# Designing a minibinder against a cyanobacterial MPN domain protein

A tryptophan, the largest amino acid, sits in a loop of this MPN domain-containing protein from Cyanobacteriota. Nearby, a helix offers a proline, a threonine, hydrophobic side chains and positive charges.

Target sequence: MLSLTPSQIEQLITQAQTCYPEECCGLLLGHNKTVREIWPTENTWTLEFSQGMPELLPPNPQAQSRHDRFAIAPTAILKAQKYARTQDLAIIGIYHSHPDHPAIPSEYDRVIAWDIYSYLILSVENQQVTTYRSWQLDGDRQFQEEPIQINS

Starting 94-residue binder: GKSSKDRIAFVIMNLLVVIELKGKGYIVTVYDALTGEEIVELSLNEKGELKLVPDDPESRENYDFYIQYLFGPPDEESKKKFAAIVFKVAQRLR

A model of the two together, with the target as the first chain:
């Protein structure tokens, strides 16, 4: 069960609606499935990402833009990890939005996912968040829905 | 990836890895491919062993981070996997 405050959910909703029609993304900092801080990041996905060693990266022939893909720069993640440690927190999750699509992980989301994180997805339809759901990989690397609790 | 007579590079999961000849071995530099920032520098010897340059707490943290980023646990097995990948690519310079 992933736990957030109303203020934290409102922050995520605002970012997702502001970034529409592009995917927003960022990190969830906390411990024991309790989110303490939201760490927004720039969506830095580019088509140049497709070059490299294909045996180490899944092919993505359908990816066209930040409207249906997201990327968090490795140095943005590293900065968040260093900050979290100074606050006795950890990165516990990643969030991103799905413009005009359900809050359900795509095959791309599954392939790039890390099994130690919660994946919070916000569906944004016509510039409004309509739903948000959290997911975590099981032992077979298949996403299973994780309940969300909103606490004061 | 790109190559020349004394350097080769590849991209993996938004990391740019640049390998350059140096003596009997290589210099390996890992960059954030999206921002261009250097994350870590390593030396790779002719036996395929990686070492941090410099080997200090910050460099160890940066190295452990991107091993975790690529492979999950920043353990010896994951570090050996990275070293093997880099060494395989590096040998194309020879």
């Amino acid at each position: 069960m992933l736990s957030l405050t109303p203020s934290q959910i409102e922050q995520l909703i605002t970012q997702a609606q502001t970034c529409y029609p592009e995917e927003c993304c960022g990190l969830l900092l906390g411990h024991n499935k309790t989110v303490r801080e939201i760490w927004p990041t720039e969506n830095t996905w580019t088509l140049e990402f497709s070059q490299g060693m294909p045996e180490l990266l899944p092919p993505n022939p359908q990816a066209q833009s930040r409207h249906d893909r997201f990327a968090i720069a490795p140095t943005a993640i590293l900065k968040a990890q260093k900050y979290a440690r100074t606050q006795d927190l950890a990165i516990i999750g990643i969030y991103h939005s799905h413009p005009d699509h359900p809050a359900i992980p795509s095959e791309y989301d599954r392939v790039i996912a890390w099994d130690i994180y919660s994946y919070l997805i916000l569906s944004v339809e016509n510039q409004q968040v309509t739903t948000y759901r959290s997911w975590q990989l099981d032992g077979d690397r298949q996403f299973q829905e994780e309940p969300i609790q909103i606490n004061s | 990836g790109k190559s020349s007579k004394d350097r080769i590079a590849f991209v993996i999961m938004n990391l740019l890895v640049v390998i350059e000849l140096k003596g009997k071995g290589y210099i390996v530099t890992v960059y954030d491919a999206l921002t261009g920032e250097e994350i870590v520098e390593l030396s790779l010897n002719e036996k395929g062993e990686l070492k941090l340059v410099p080997d200090d707490p910050e460099s160890r943290e940066n190295y452990d981070f991107y091993i975790q980023y690529l492979f999950g646990p920043p353990d010896e097995e994951s570090k050996k996997k990275f070293a093997a990948i880099v060494f395989k690519v590096a040998q194309r310079l020879r």

Every structure and effect here comes from computation, and none is confirmed by experiment. Substitutions are always in the binder, and each mutant is built on and compared with the current lead.

## The binder's loops and first helix

Problem: Methionine 13 grazes target Trp114, and asparagine 14 rests on target Pro74. What follows from changing methionine 13 to arginine and asparagine 14 to tyrosine?

Solution: Predicted affinity rises, and this mutant becomes the current lead. Arg13 packs against target Leu57, Ile112 and Trp114 and hydrogen-bonds to the Ile112 backbone. Tyr14 covers target Phe49, Ser50, Ala71 and Pro74. The larger side chains probably bury more surface, though their contributions cannot be separated.

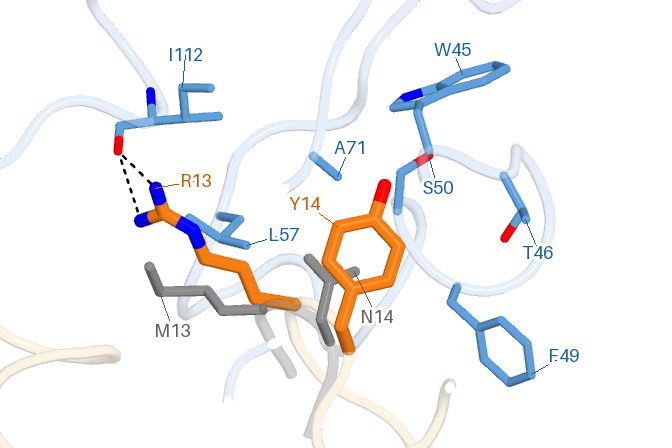
Methionine 13 to arginine and asparagine 14 to tyrosine near target Phe49, Ala71 and Ile112, with old side chains gray, new ones orange and target residues blue. Only one of the repeated predictions is pictured each time, with dashes for its possible hydrogen bonds; the discussion ignores those that don't recur across predictions.

Problem: Arg13 holds target Ile112 and Trp114, Glu37 pairs with target Lys79, and Phe65 covers target Pro74, Ile77 and Leu78. What about arginine 13 to glutamate, glutamate 37 to serine and phenylalanine 65 to glutamine?

Solution: Predicted binding is sharply reduced, and no reliable complex emerges. Charge reversal, a lost salt bridge and lost aromatic packing could each contribute.

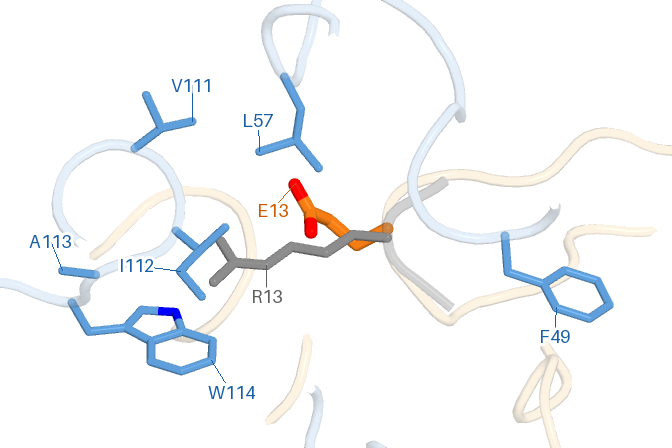
Arginine 13 to glutamate, overlaid on the earlier pose beside target Leu57, Ile112 and Trp114.

Problem: Asp32 hydrogen-bonds to target Thr75, Glu61 pairs with target Arg85, and Phe71 touches target Leu56. Suppose we change aspartate 32 to asparagine, glutamate 61 to aspartate and phenylalanine 71 to lysine?

Solution: This is computed to be highly unfavorable, leaving the binder's placement uncertain. Neutralizing Asp32, shortening Glu61 or charging a hydrophobic contact might be responsible.

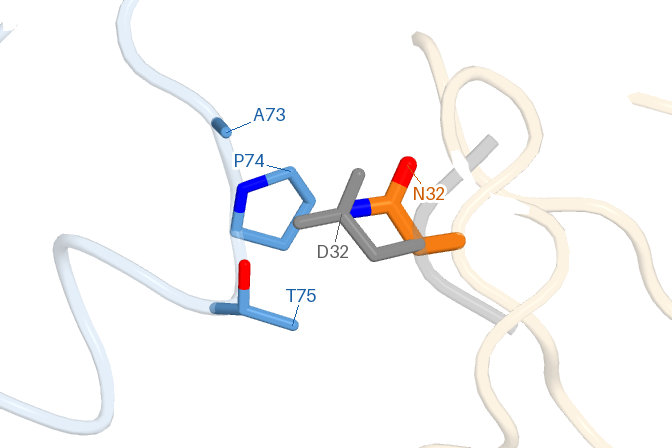
Aspartate 32 to asparagine beside target Ala73, Pro74 and Thr75.

## Outside the contact surface

Problem: Binder Ser43, Pro54 and Tyr66 make no lasting target contact. What comes of serine 43 to glutamate, proline 54 to isoleucine and tyrosine 66 to valine?

Solution: Predicted affinity rises greatly, and all three substitutions join the current lead. The new residues also make no lasting contact, but the binder shifts. Its Gln68 regains a hydrogen bond to target Gln81, while some packing on target Met53, Leu56 and Leu57 disappears. The contacts do not explain so large a gain.

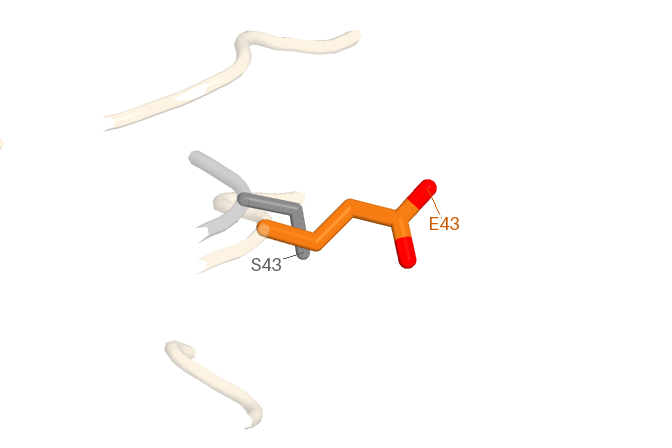
Serine 43 to glutamate, with no target residue close enough to draw.

## Around the target's Trp114 and Pro74

Problem: Ala33 brushes target Leu56. Tyr69 packs on target Pro74, Ile77 and Trp114, with a backbone hydrogen bond to Trp114. How do alanine 33 to threonine and tyrosine 69 to serine fare?

Solution: The pair is predicted to be strongly deleterious. Thr33 only skims target Phe49, Ser69 hardly reaches Trp114, and binder Arg13 loses its packing. Serine is probably too small to replace the ring.

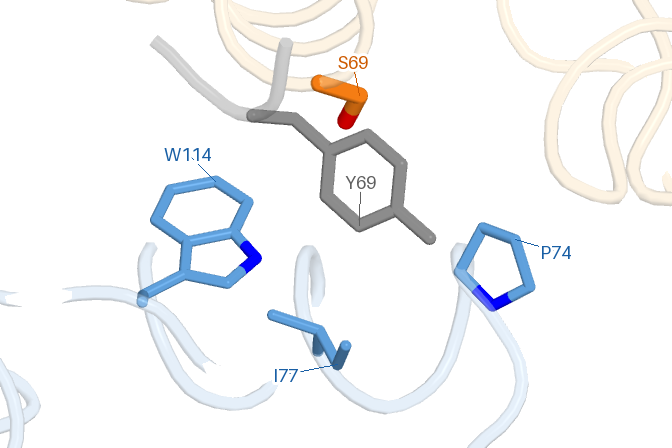
Tyrosine 69 to serine beside target Pro74, Ile77 and Trp114.

Problem: Leu15 packs on target Pro74, beside Asp32 and its bonds to target Thr75. What happens with leucine 15 to glutamate and aspartate 32 to proline?

Solution: Predicted affinity falls steeply, with no dependable binding arrangement. Glutamate likely suits a nonpolar contact poorly, and proline's side chain cannot hydrogen-bond.

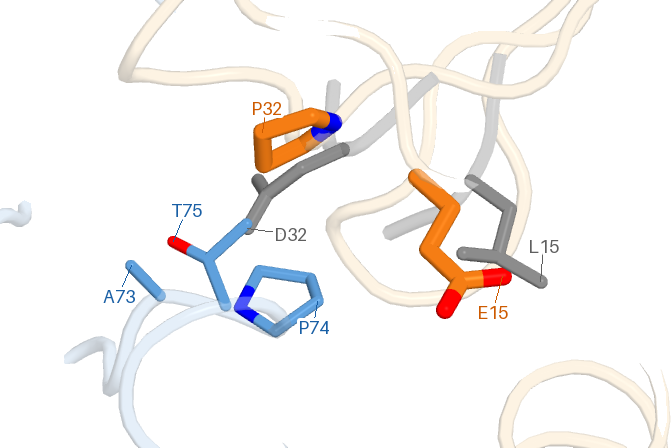
Leucine 15 to glutamate and aspartate 32 to proline near target Pro74 and Thr75.

Problem: Arg13 grips target Ile112 and Trp114, whereas Ile85 has no steady target partner. What of arginine 13 to serine and isoleucine 85 to leucine?

Solution: Predicted binding is reduced. Ser13 only grazes target Phe49 and Leu57, Leu85 stays out of contact, and binder Tyr69 loses its bond to Trp114. The loss of arginine's reach is the likelier cause.

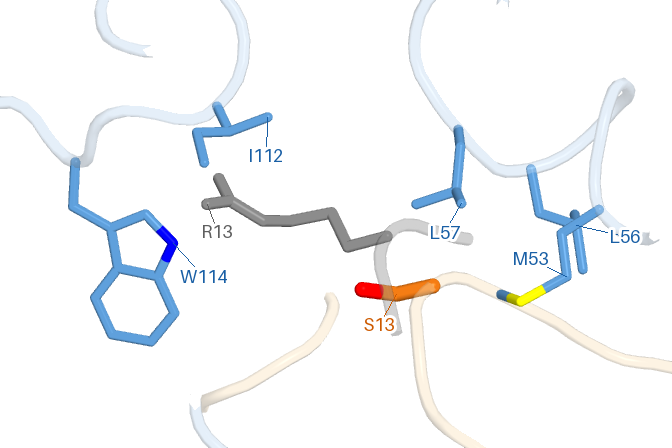
Arginine 13 to serine near target Leu57, Ile112 and Trp114.

## Target Thr75 and the surrounding surface

Problem: Leu16 packs on target Met53, and Asp32 bonds to target Thr75, including its backbone. What do leucine 16 to valine and aspartate 32 to serine do?

Solution: They are computed to be very unfavorable. Val16 leaves Met53, and Ser32 touches Thr75 without hydrogen-bonding. Exposed backbone NH groups near the start of a helix welcome a carboxylate, which may explain aspartate's fit.

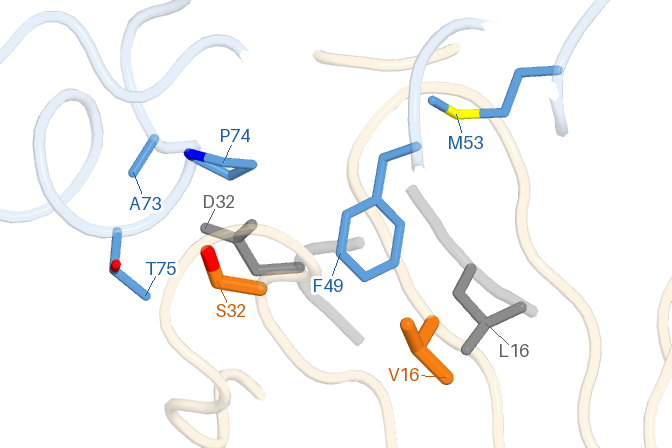
Leucine 16 to valine and aspartate 32 to serine near target Met53, Pro74 and Thr75.

Problem: Asp32 bonds to target Thr75, Ala33 brushes target Leu56, and Asn62 bonds to target Lys82. What if we change aspartate 32 to glutamate, alanine 33 to valine and asparagine 62 to glutamine?

Solution: Predicted affinity drops sharply. Glu32 still bonds to Thr75 but misses its backbone, Val33 meets target Phe49, and Gln62 loses the Lys82 bond. The binder shifts, taking Arg13 off target Ile112 and Trp114. The added bulk may disturb a close fit.

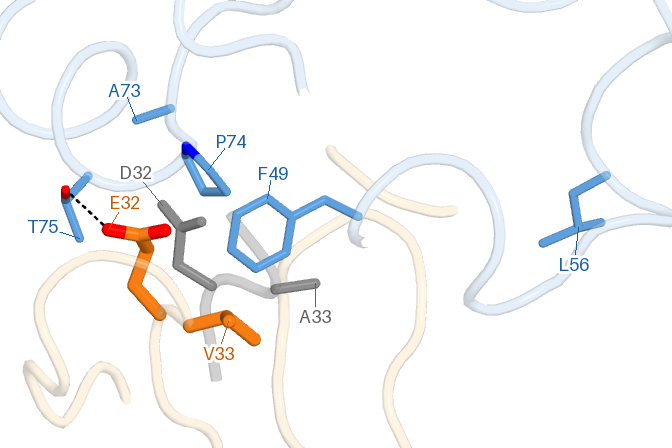
Aspartate 32 to glutamate and alanine 33 to valine near target Phe49 and Thr75.

Problem: Arg13 and Tyr69 both pack on target Trp114. How does the interface respond to arginine 13 to methionine and tyrosine 69 to phenylalanine?

Solution: Predicted binding is greatly reduced. In a shifted pose, Met13 packs only on target Leu57, while Phe69 keeps the ring's contacts. The hydrogen bonds from these positions to target Ile112 and Trp114 vanish, suggesting that hydrophobic packing is not enough.

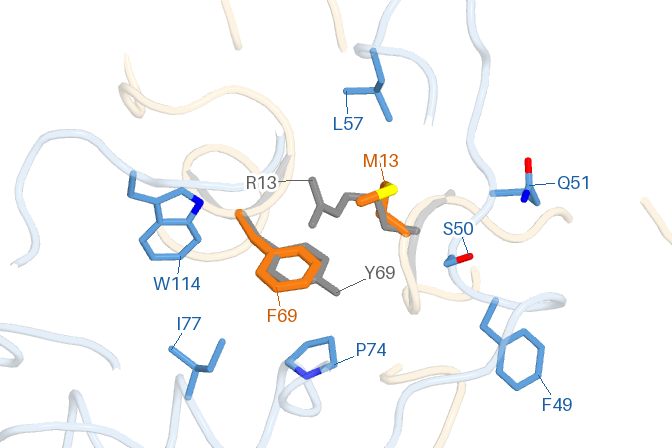
Arginine 13 to methionine and tyrosine 69 to phenylalanine near target Leu57, Pro74 and Trp114, with the old binder overlaid on the new pose.

Problem: Asp32 sits against target Thr75, and Glu58 forms a salt bridge with target Lys82. What results from aspartate 32 to arginine and glutamate 58 to aspartate?

Solution: The mutant is predicted to be severely deleterious and finds no convincing pose. Arginine is plausibly too large and oppositely charged for this spot, and Asp58 may fall short of the lysine.

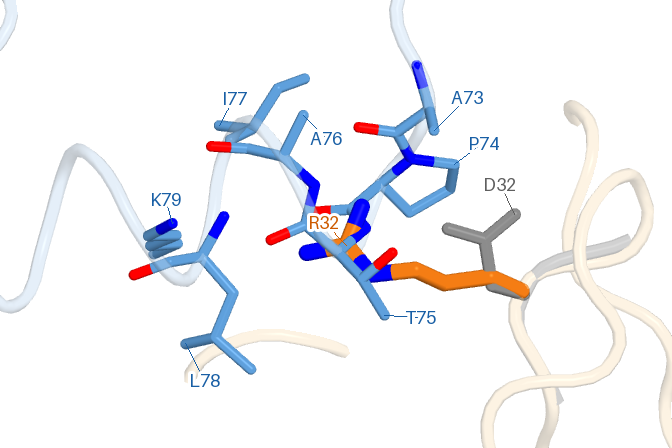
Aspartate 32 to arginine, overlaid on the earlier pose near target Pro74, Thr75 and Lys79.

## The rim of the interface

Problem: Arg13 bonds to target Ile112, Glu37 to target Thr75, and Glu58 to target Lys82. What about arginine 13 to glutamate, glutamate 37 to aspartate and glutamate 58 to glutamine?

Solution: Predicted affinity falls a long way. All three new residues merely brush the target, and the lost hydrogen bonds and salt bridge probably add up.

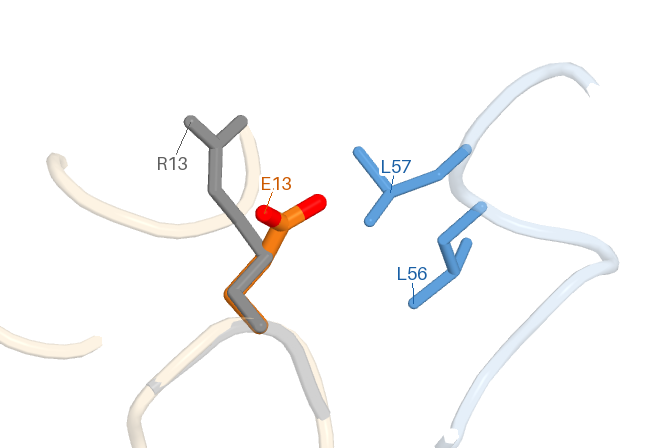
Arginine 13 to glutamate near target Leu56 and Leu57, with the old binder overlaid on the new pose.

Problem: Arg13 lies on target Ile112 and Trp114, and Tyr14 on target Ala71 and Pro74. What follows from arginine 13 to glutamine and tyrosine 14 to asparagine?

Solution: The change is computed to be unfavorable. Gln13 makes no stable contact and Asn14 keeps only Pro74, so the smaller pair presumably covers too little surface.

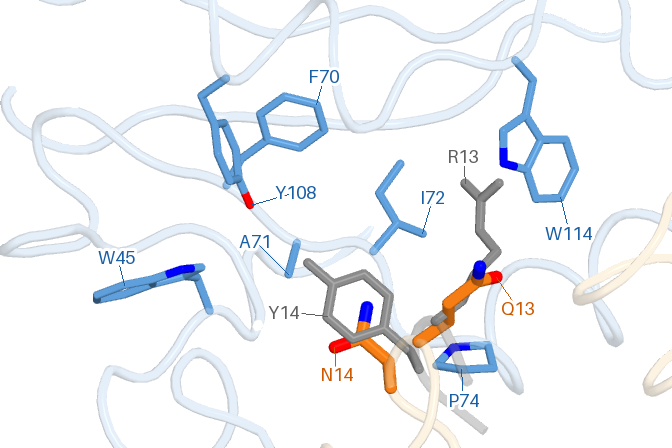
Arginine 13 to glutamine and tyrosine 14 to asparagine near target Ala71, Pro74 and Trp114.

Problem: Val11 packs on target Leu56, and Thr35 skims target Ala73 and Thr75. How do valine 11 to threonine and threonine 35 to methionine compare?

Solution: Predicted binding is essentially unchanged, so the current lead stays. Thr11 packs on target Met53 and Met35 on Ala73, while binder Glu37 loses its Thr75 bond. Small gains and losses may cancel.

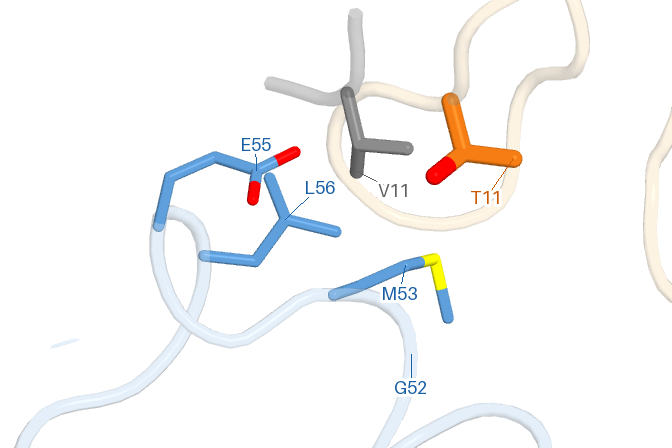
Valine 11 to threonine near target Met53 and Leu56.

Problem: Tyr14 and Tyr69 both touch target Pro74. What comes of tyrosine 14 to tryptophan and tyrosine 69 to phenylalanine?

Solution: The pair is predicted to be deleterious. Trp14 trades target Ala71 for Phe49 and Ile112, while Phe69 loses target Ile77 and the Trp114 hydrogen bond. The bigger ring may not make up for those losses.

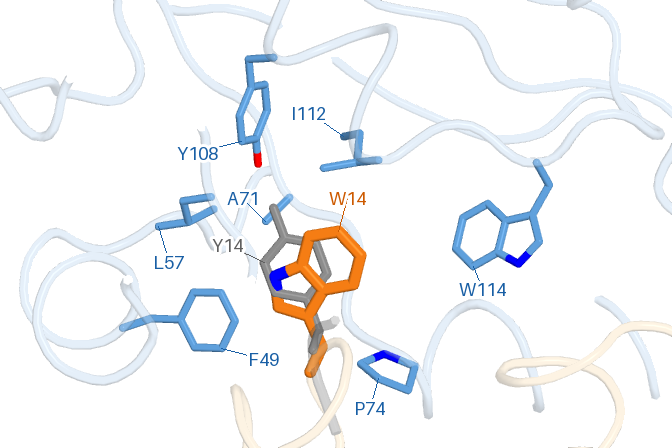
Tyrosine 14 to tryptophan near target Phe49, Ala71, Pro74 and Ile112.

## What the target asks of a binder

The best design carries Arg13, Tyr14, Glu43, Ile54 and Val66, and its predicted binding is greatly improved over the start.

Final sequence: GKSSKDRIAFVIRYLLVVIELKGKGYIVTVYDALTGEEIVELELNEKGELKLVIDDPESRENYDFVIQYLFGPPDEESKKKFAAIVFKVAQRLR

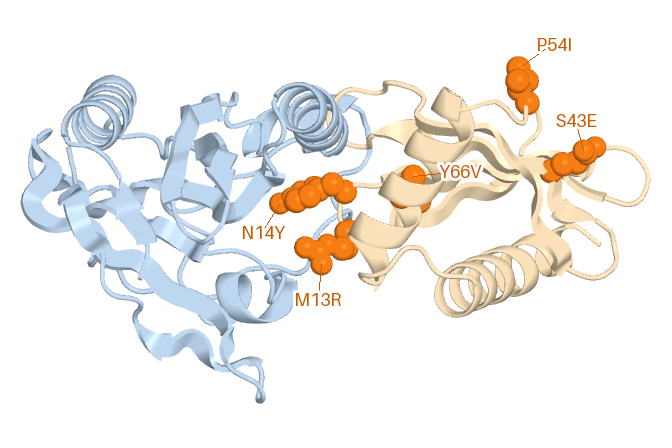
The final complex, with the target pale blue, the binder pale orange and side chains that differ from the start as orange spheres.

The predictions favor a hydrophobic cover of binder Tyr14, Leu15, Phe65 and Tyr69 around target Pro74. They favor a short carboxylate, Asp32, at target Thr75, and a long hydrogen-bond donor, Arg13, reaching target Ile112 and Trp114. Binder Glu58 and Glu61 complement target Lys82 and Arg85. Positions outside the contact surface can matter too.

Because substitutions came in groups, these individual roles are inferences. Still, every mutant that replaces Arg13, Asp32 or Tyr69 loses predicted affinity. The predictions argue against changing those residues, adding charge to the hydrophobic cover, or shortening or neutralizing the acidic side chains that face the target's helix.